The target is human Staphylococcal nuclease domain-containing protein 1, specifically its TNase-like domain.

Target sequence: KQFVAKVMQVLNADAIVVKLNSGDYKTIHLSSIRPPRLEGENTQDKNKKLRPLYDIPYMFEAREFLRKKLIGKKVNVTVDYIRPASPATETVPAFSERTCATVTIGGINIAEALVSKGLATVIRYRQDDDQRSSHYDELLAAEARAIKNGKGLHSK

Starting nanobody, numbered sequentially along the chain: EVQLVESGGGVVQPGGSLRLSCAASGSTISSLIMYWYRQAAGIERELIATIGSSGYIDYVDSVKGRFTISRDNSENTMYLQMNSLRAEDTGLYYCAADDLLSDDDDDYWGQGTLVTVSS

Modelled complex:
Amino acid sequence: KQFVAKVMQVLNADAIVVKLNSGDYKTIHLSSIRPPRLEGENTQDKNKKLRPLYDIPYMFEAREFLRKKLIGKKVNVTVDYIRPASPATETVPAFSERTCATVTIGGINIAEALVSKGLATVIRYRQDDDQRSSHYDELLAAEARAIKNGKGLHSK
Amino acid sequence: EVQLVESGGGVVQPGGSLRLSCAASGSTISSLIMYWYRQAAGIERELIATIGSSGYIDYVDSVKGRFTISRDNSENTMYLQMNSLRAEDTGLYYCAADDLLSDDDDDYWGQGTLVTVSS
């Protein structure tokens, strides 16, 4: 399923809010990428409101890239898969539906642009998992180039 | 770095036509997302047409059917054909470009070319 929408907000380095022609708002997650994040530490800090965007290397840069390039502009959204909402159980909290999509601006996949700049990483899947970007191989190639060239998250 | 130079603006009567050009240097235009913007006096700059990769073209509703964006890769030039011009089309027209996949995060802008539609 494919539609055009106007980008209204950047929620995270992998998530945007768009306004549909109907006037409704919808949250779109960029398929098969992860935003910048801190490596394994105690993330259950009670003061987590106080921290973390500017403590996470490249998170500000990734969010700013999306804001500068997308806000107020039309994008094409191609839904790759939908993770359905699930009610809470005794051990697992409820989670909302997540629409995972390939988002293009002017024909360019914005997830690929983030990955090529080292502003996001590509999720790895087991062979039996088919729910991924319809452009997954291009994302992997972009990440390989970003690693080779020491971009963003891959710099030392 | 990408440099953009607009030309083709002028004075025209209502119902007339103009063709704007945006000559690019420093990069091949086929790799860019390119735009036409216009700005009337006292109004915020308005995006009116987009040309991108794989044949992507989009227009704002007020110019659909009257304006045509195109590009000629052999001339490294983008065009805006403006037909059936109206007084409200008067303004300064800018071309702009974005190279989302390059290391350079800057937007590129031309200096603008003036279009005046008056009787």

Every structure and outcome here is a computed prediction, and none has been tested by experiment.

## Candidate 1: S53T

What happens when S53T adds a methyl group to Ser53, in the binder's CDR2 loop?

Result: The change is favored by the calculation, and this candidate becomes the incumbent, the design on which further changes are made. Like serine, Thr53 pairs its backbone with target Gly106 and hydrogen bonds to the backbones of Gly106 and Gly107. It also rests against target Ile108, so the gain probably comes from adding nonpolar contact while keeping the hydroxyl.

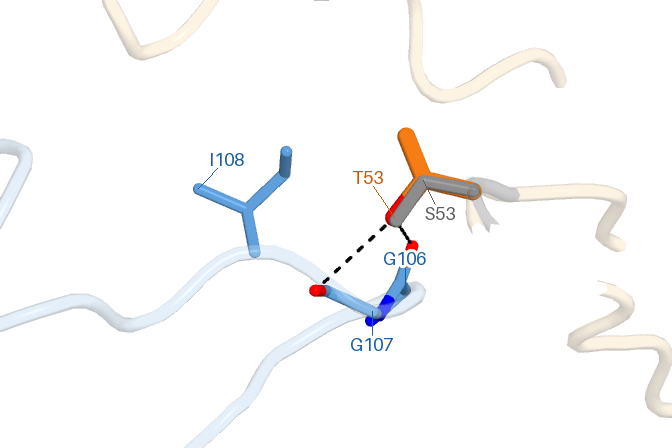
S53T beside target Gly106, Gly107 and Ile108, with the old side chain gray, the new one orange and target residues blue. These views use one predicted model apiece and draw its polar contacts as dashes; the text follows the consensus of the predictions, so the two can differ.

## Candidate 2: Y35Q, D98Q, L100Y

How does the binder fare with Y35Q in CDR1, plus D98Q and L100Y in CDR3?

Result: The calculation strongly disfavors the set. In the incumbent, Tyr35 grazes target Lys73, Asp98 forms a salt bridge with target Lys69, and Leu100 lies against target Phe65, Lys69 and Ile108. The candidate has no reliable placement on the target. Lost charge pairing and added bulk are both plausible causes.

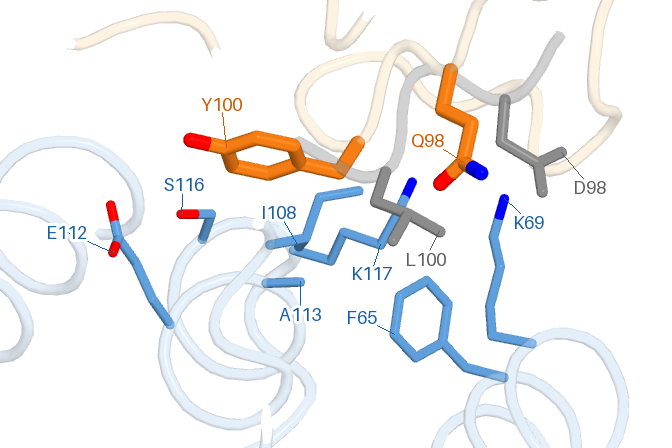
L100Y and D98Q with target residues including Phe65, Lys69 and Ile108.

## Candidate 3: T53Y

Does T53Y, which puts the hydroxyl on an aromatic ring, suit this CDR2 position?

Result: Tyrosine is disfavored, so Thr53 stays. Binder Tyr53 keeps the backbone pairing with target Gly106 and leans on Gly107 and Ile108, but the other hydrogen bonds to the two glycines disappear. A hydroxyl close to the binder's main chain seems better placed to reach this target loop.

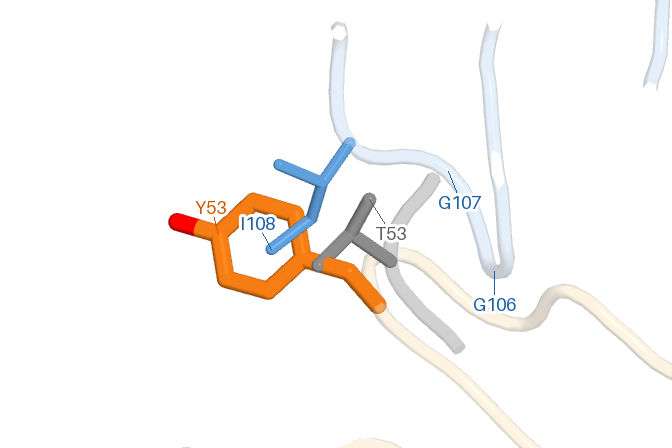
T53Y with target Gly106, Gly107 and Ile108.

## Candidate 4: L100V

What does shortening a CDR3 side chain with L100V do?

Result: The calculation is about indifferent, and the incumbent keeps Leu100. Binder Val100 still meets target Ile108, but gives up contact with Phe65 and Lys69 and a backbone hydrogen bond to Lys117. This suggests that Ile108 is the more important partner for this position.

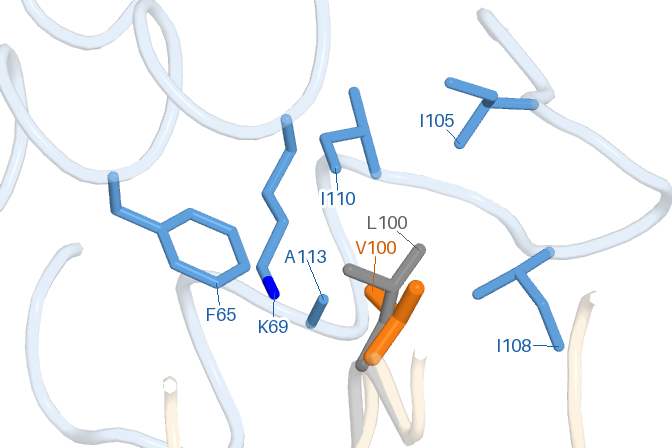
L100V with target residues including Phe65, Lys69 and Ile108.

## Candidate 5: S54G, G55R, D107P

What follows from combining S54G and G55R in CDR2 with D107P in CDR3?

Result: The combination is neither favored nor disfavored, and is not kept. Binder positions 54 and 55 make no lasting target contact before or after. Proline at 107 reduces a salt bridge with target Lys69 to a glancing touch, and binder Leu100 also loses contact with that lysine. The bridge may be dispensable because binder Asp98 pairs with the same charge.

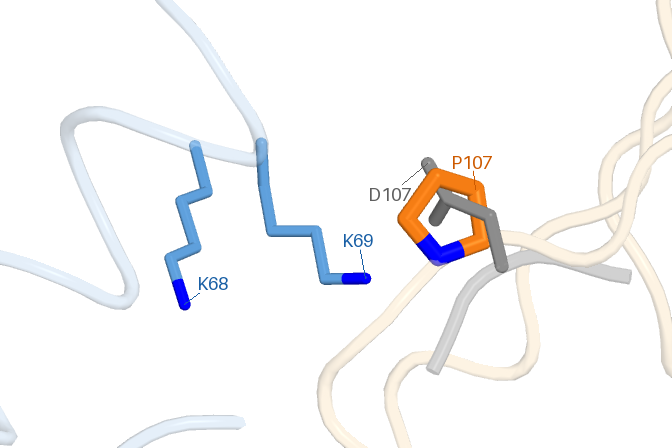
D107P with target Lys68 and Lys69.

## Candidate 6: I33F, G52F, D58N

How do two new rings, I33F in CDR1 and G52F in CDR2, fare alongside D58N?

Result: This candidate is heavily disfavored. The incumbent's Ile33 sits against target Ile105, Gly106 and Ile108, its Gly52 skims target Gly106, and its Asp58 forms a salt bridge with target Lys74. No dependable complex emerges after the changes. The rings may crowd the target loop, though the lost charge could also matter.

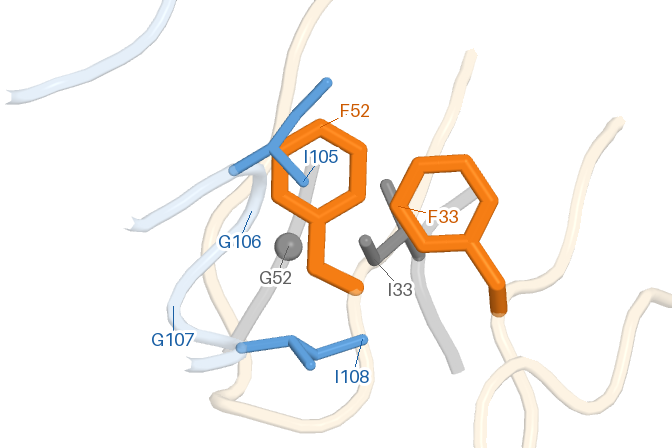
I33F and G52F with target Ile105, Gly106, Gly107 and Ile108.

## Candidate 7: I33F, G52F, T53S

What if I33F and G52F come with T53S instead?

Result: The calculation strongly disfavors this version too. Its docking is uncertain even with binder Asp58 intact, so losing that charge is not needed for the setback. Serine at 53 docks well in the starting binder, which casts suspicion on the phenylalanines without telling them apart.

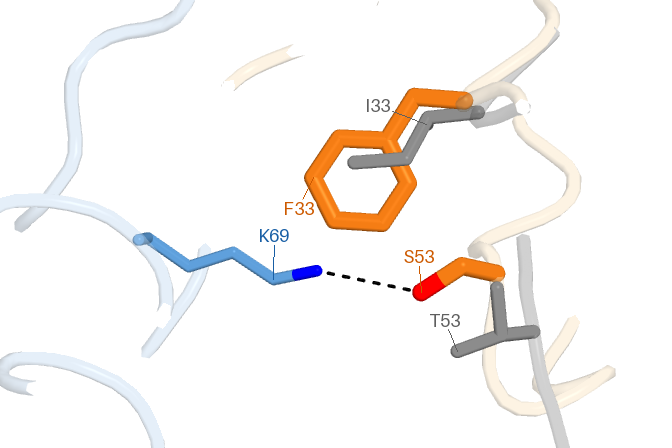
T53S and I33F with target Lys69, the old binder overlaid on the new pose.

## Candidate 8: I33T, G52S, T53S

Do small polar residues, through I33T, G52S and T53S, suit the same positions?

Result: They are disfavored by a wide margin. All three binder positions face the target loop around Gly106 in the incumbent, and the candidate finds no trustworthy pose. Threonine may offer too little nonpolar surface at 33, and even serine may be too large at 52.

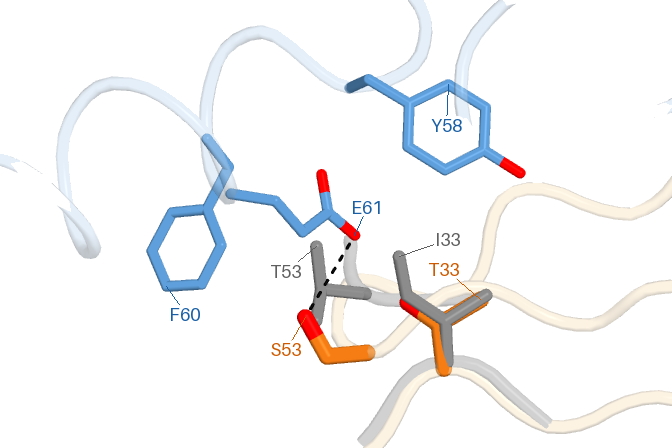
T53S and I33T with target Tyr58, Phe60 and Glu61, the old binder overlaid on the new pose.

## Candidate 9: I33H, D98E, D107Y

What is the effect of I33H together with the CDR3 changes D98E and D107Y?

Result: The calculation weighs heavily against them. They replace the binder's aliphatic contact with target Ile105 and Ile108 and alter both aspartates that pair with target Lys69. Disturbing both patches may be too much, but the new placement is too uncertain to show which change matters.

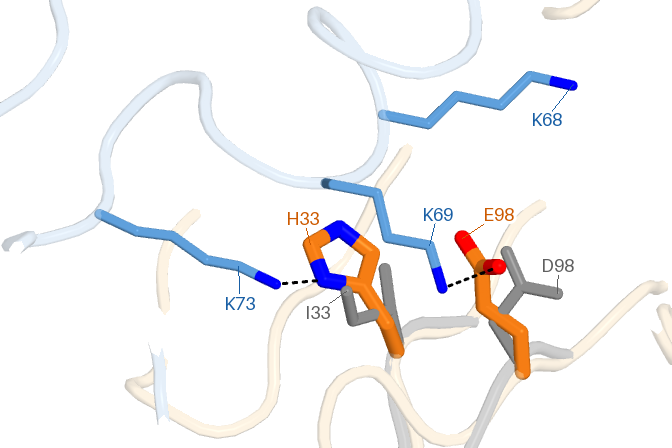
I33H and D98E with target Lys68, Lys69 and Lys73, the old binder overlaid on the new pose.

## Candidate 10: Y35E, T53N

How does an acid in CDR1, Y35E, combine with an amide in CDR2, T53N?

Result: The pair is strongly disfavored. Binder Tyr35 only brushes target Lys73, and although glutamate could in principle pair with that lysine, no reliable complex supports the idea. Asparagine lacks the hydroxyl and methyl that binder Thr53 presents to the target loop. Either change could be responsible.

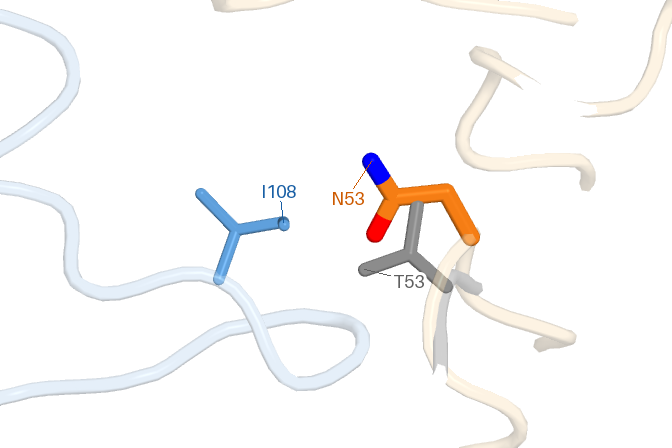
T53N with target Ile108, the old binder overlaid on the new pose.

## Candidate 11: S31T, S54N, L101F

What comes of one change in each CDR: S31T, S54N and L101F?

Result: The calculation strongly favors this candidate, making it the incumbent. Binder Phe101 keeps leucine's contacts with target Ile108, Glu112 and Ala113 and extends along the helix to Ser116. Binder Thr31 and Asn54 gain faint contacts with target Ile108 and Gly107, respectively, while binder Leu100 loses its backbone hydrogen bond to target Lys117. The ring's broader coverage is a plausible contributor, but L101F is not tested alone.

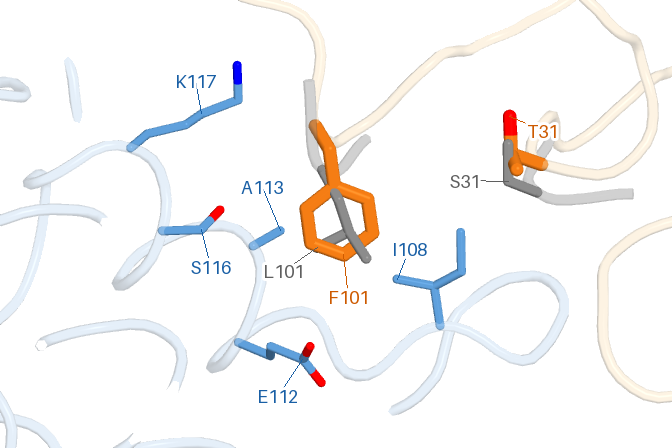
L101F and S31T with target Ile108, Glu112, Ala113, Ser116 and Lys117.

## Candidate 12: G52T, D105W, D107E

How does this incumbent respond to G52T in CDR2 with D105W and D107E in CDR3?

Result: The trio is sharply disfavored. Beforehand, binder Asp105 makes a backbone hydrogen bond to target Lys69, while binder Gly52 and Asp107 lightly touch target Gly106 and Lys69, respectively. Afterward, the binder cannot be placed with confidence. Crowding at 52 would fit the earlier replacements there, although the bulky tryptophan is also a suspect.

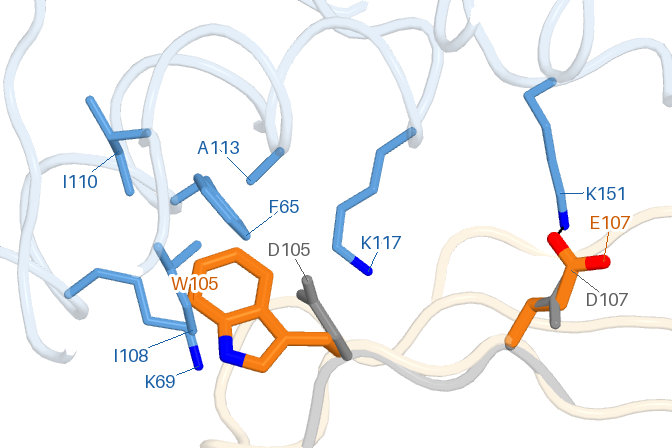
D105W and D107E with target residues including Phe65, Lys69 and Lys117, the old binder overlaid on the new pose.

## Candidate 13: L32I, S102A

Do L32I in CDR1 and S102A in CDR3 shift the balance?

Result: They are slightly favored, and both pass into the incumbent. Binder position 32 has no persistent target contact with either side chain. Binder Ala102 keeps the hydrogen bond to target Lys117, which uses the backbone and needs no hydroxyl. The contacts do not explain the small gain.

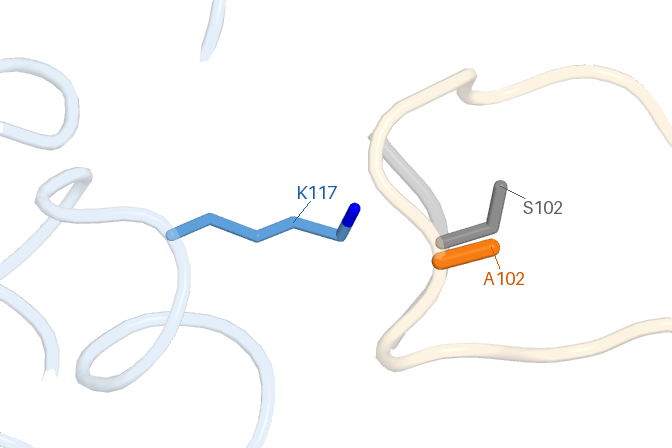
S102A with target Lys117.

## Candidate 14: Y56L

What happens when Y56L trades a CDR2 ring for a branched side chain?

Result: The calculation disfavors leucine. Binder Tyr56 lies against target Gly106, whereas Leu56 finds no stable partner, and binder Thr53 loses its hydrogen bond to target Gly107. New contacts with target Lys73 and Lys74 apparently do not compensate. Glycine leaves the backbone exposed, and a flat ring probably covers it better.

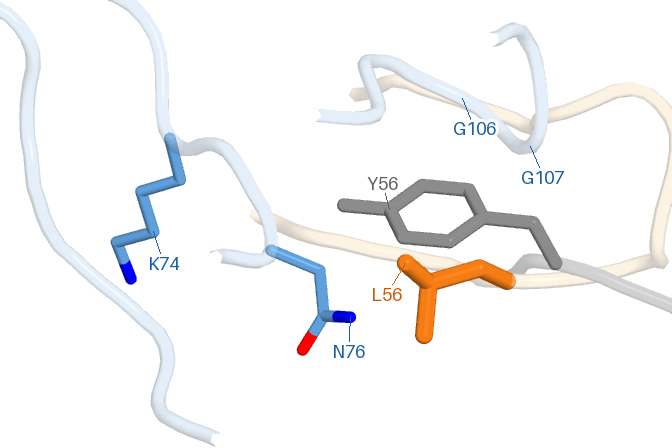
Y56L with target Lys74, Asn76, Gly106 and Gly107.

## Candidate 15: N54G, G55R

What do the neighboring CDR2 changes N54G and G55R bring?

Result: The calculation shows no real preference, so the incumbent stands. Binder Asn54's faint touch on target Gly107 goes, and neither new residue engages the target steadily. As in candidate 5, these positions appear tolerant, presumably because they sit at the edge of the interface.

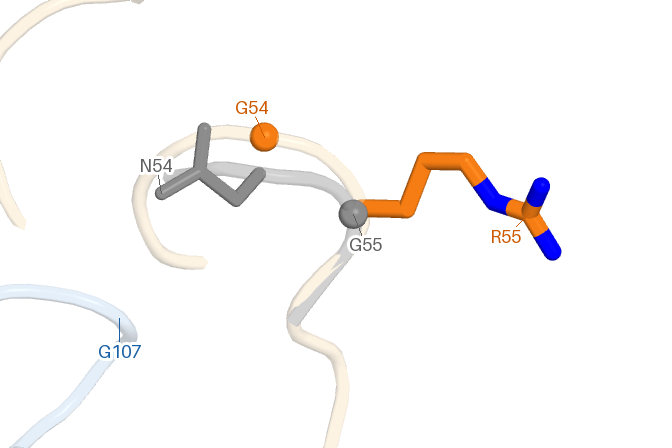
N54G and G55R with target Gly107.

## Candidate 16: Y56N, L100I

How does Y56N in CDR2 fare when paired with L100I in CDR3?

Result: Together they are strongly disfavored. Binder Ile100 retains leucine's partners and adds target Ile110 and a backbone hydrogen bond to Lys117. However, binder Asn56 loses hold of target Gly106, and binder Thr53 keeps only its backbone pairing. A loosened CDR2 would agree with candidate 14, though a cost from L100I cannot be excluded.

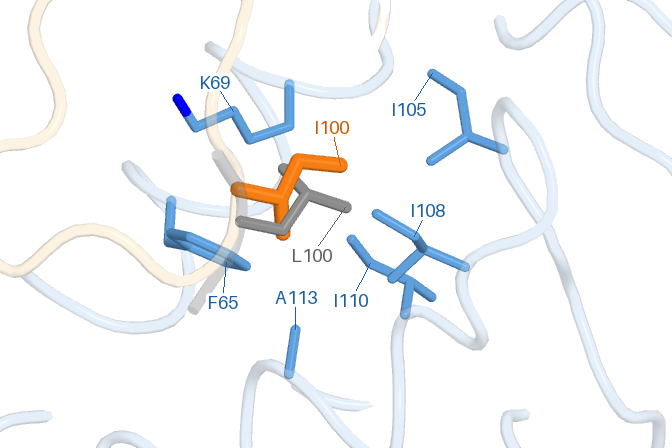
L100I with target residues including Phe65, Lys69, Ile108 and Ile110.

## Candidate 17: L100Y

What does the CDR3 change L100Y do on its own?

Result: It is strongly disfavored by the calculation. Binder Tyr100 gains target Ile105, Ile110 and a hydrogen bond to the Lys69 backbone, but leaves Phe65. Binder Thr53 loses target Ile108, and binder Asp98 and Asp105 each lose a contact with target Lys69 while gaining salt bridges elsewhere. The larger side chain seems to unsettle the surrounding fit, so new contacts alone are a poor guide.

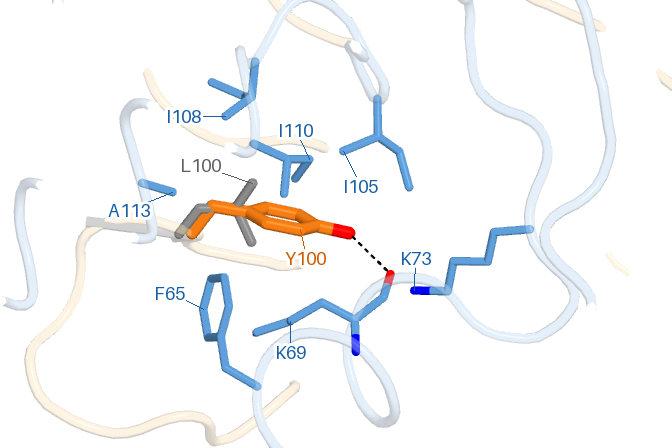
L100Y with target residues including Phe65, Lys69, Ile105, Ile108 and Ile110.

## Candidate 18: I32L, N54G, A102S

What if I32L and A102S restore two starting residues, alongside N54G?

Result: The candidate comes out about level with the incumbent and is not adopted. Binder position 32 still lacks a steady partner, Gly54 drops the light contact with target Gly107, and binder Ser102 keeps the backbone bond to target Lys117. These side chains seem to matter little.

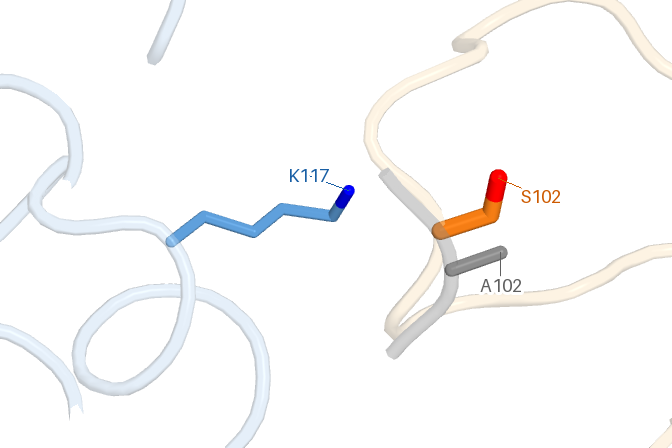
A102S with target Lys117.

## What the predictions favor

The best design is candidate 13, which carries S31T, L32I, S53T, S54N, L101F and S102A. The calculation strongly favors it over the start and models its interface with confidence.

Final sequence: EVQLVESGGGVVQPGGSLRLSCAASGSTISTIIMYWYRQAAGIERELIATIGTNGYIDYVDSVKGRFTISRDNSENTMYLQMNSLRAEDTGLYYCAADDLFADDDDDYWGQGTLVTVSS

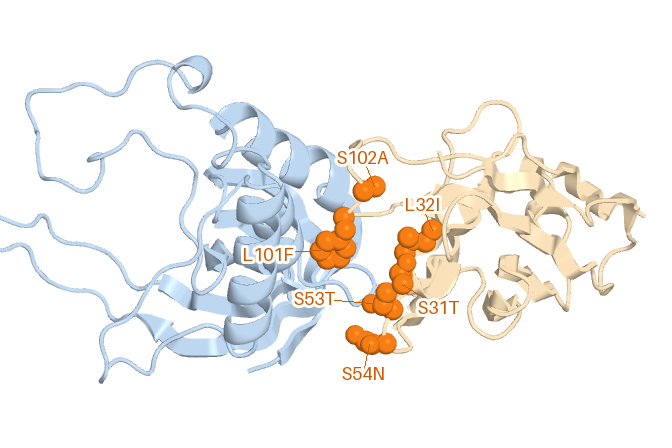
The whole final complex, with the target pale blue, the binder pale orange and side chains that differ from the start as orange spheres.

The predictions favor a close fit around the target loop from Ile105 to Ile108. On the binder, that means an aliphatic Ile33, a threonine at 53 for both hydrogen bonding and packing, and the ring of Tyr56 over target Gly106. In CDR3, they favor leucine or valine at 100 against target Ile108, and the largest gain includes Phe101 along the target helix from Glu112 to Ser116.

Around this core, binder acids meet target lysines: Asp58 with Lys74, Asp98 with Lys69, Asp103 with Lys151 and Asp105 with Lys68, though no candidate isolates their value. Binder positions 32, 54, 55 and 102 appear more forgiving.

The predictions argue against tyrosine at binder position 53 or 100 and against removing the ring at 56. Every candidate that replaces binder Ile33, Tyr35, Gly52 or Asp98 is also strongly disfavored, always alongside other changes, so keeping those residues is the cautious choice.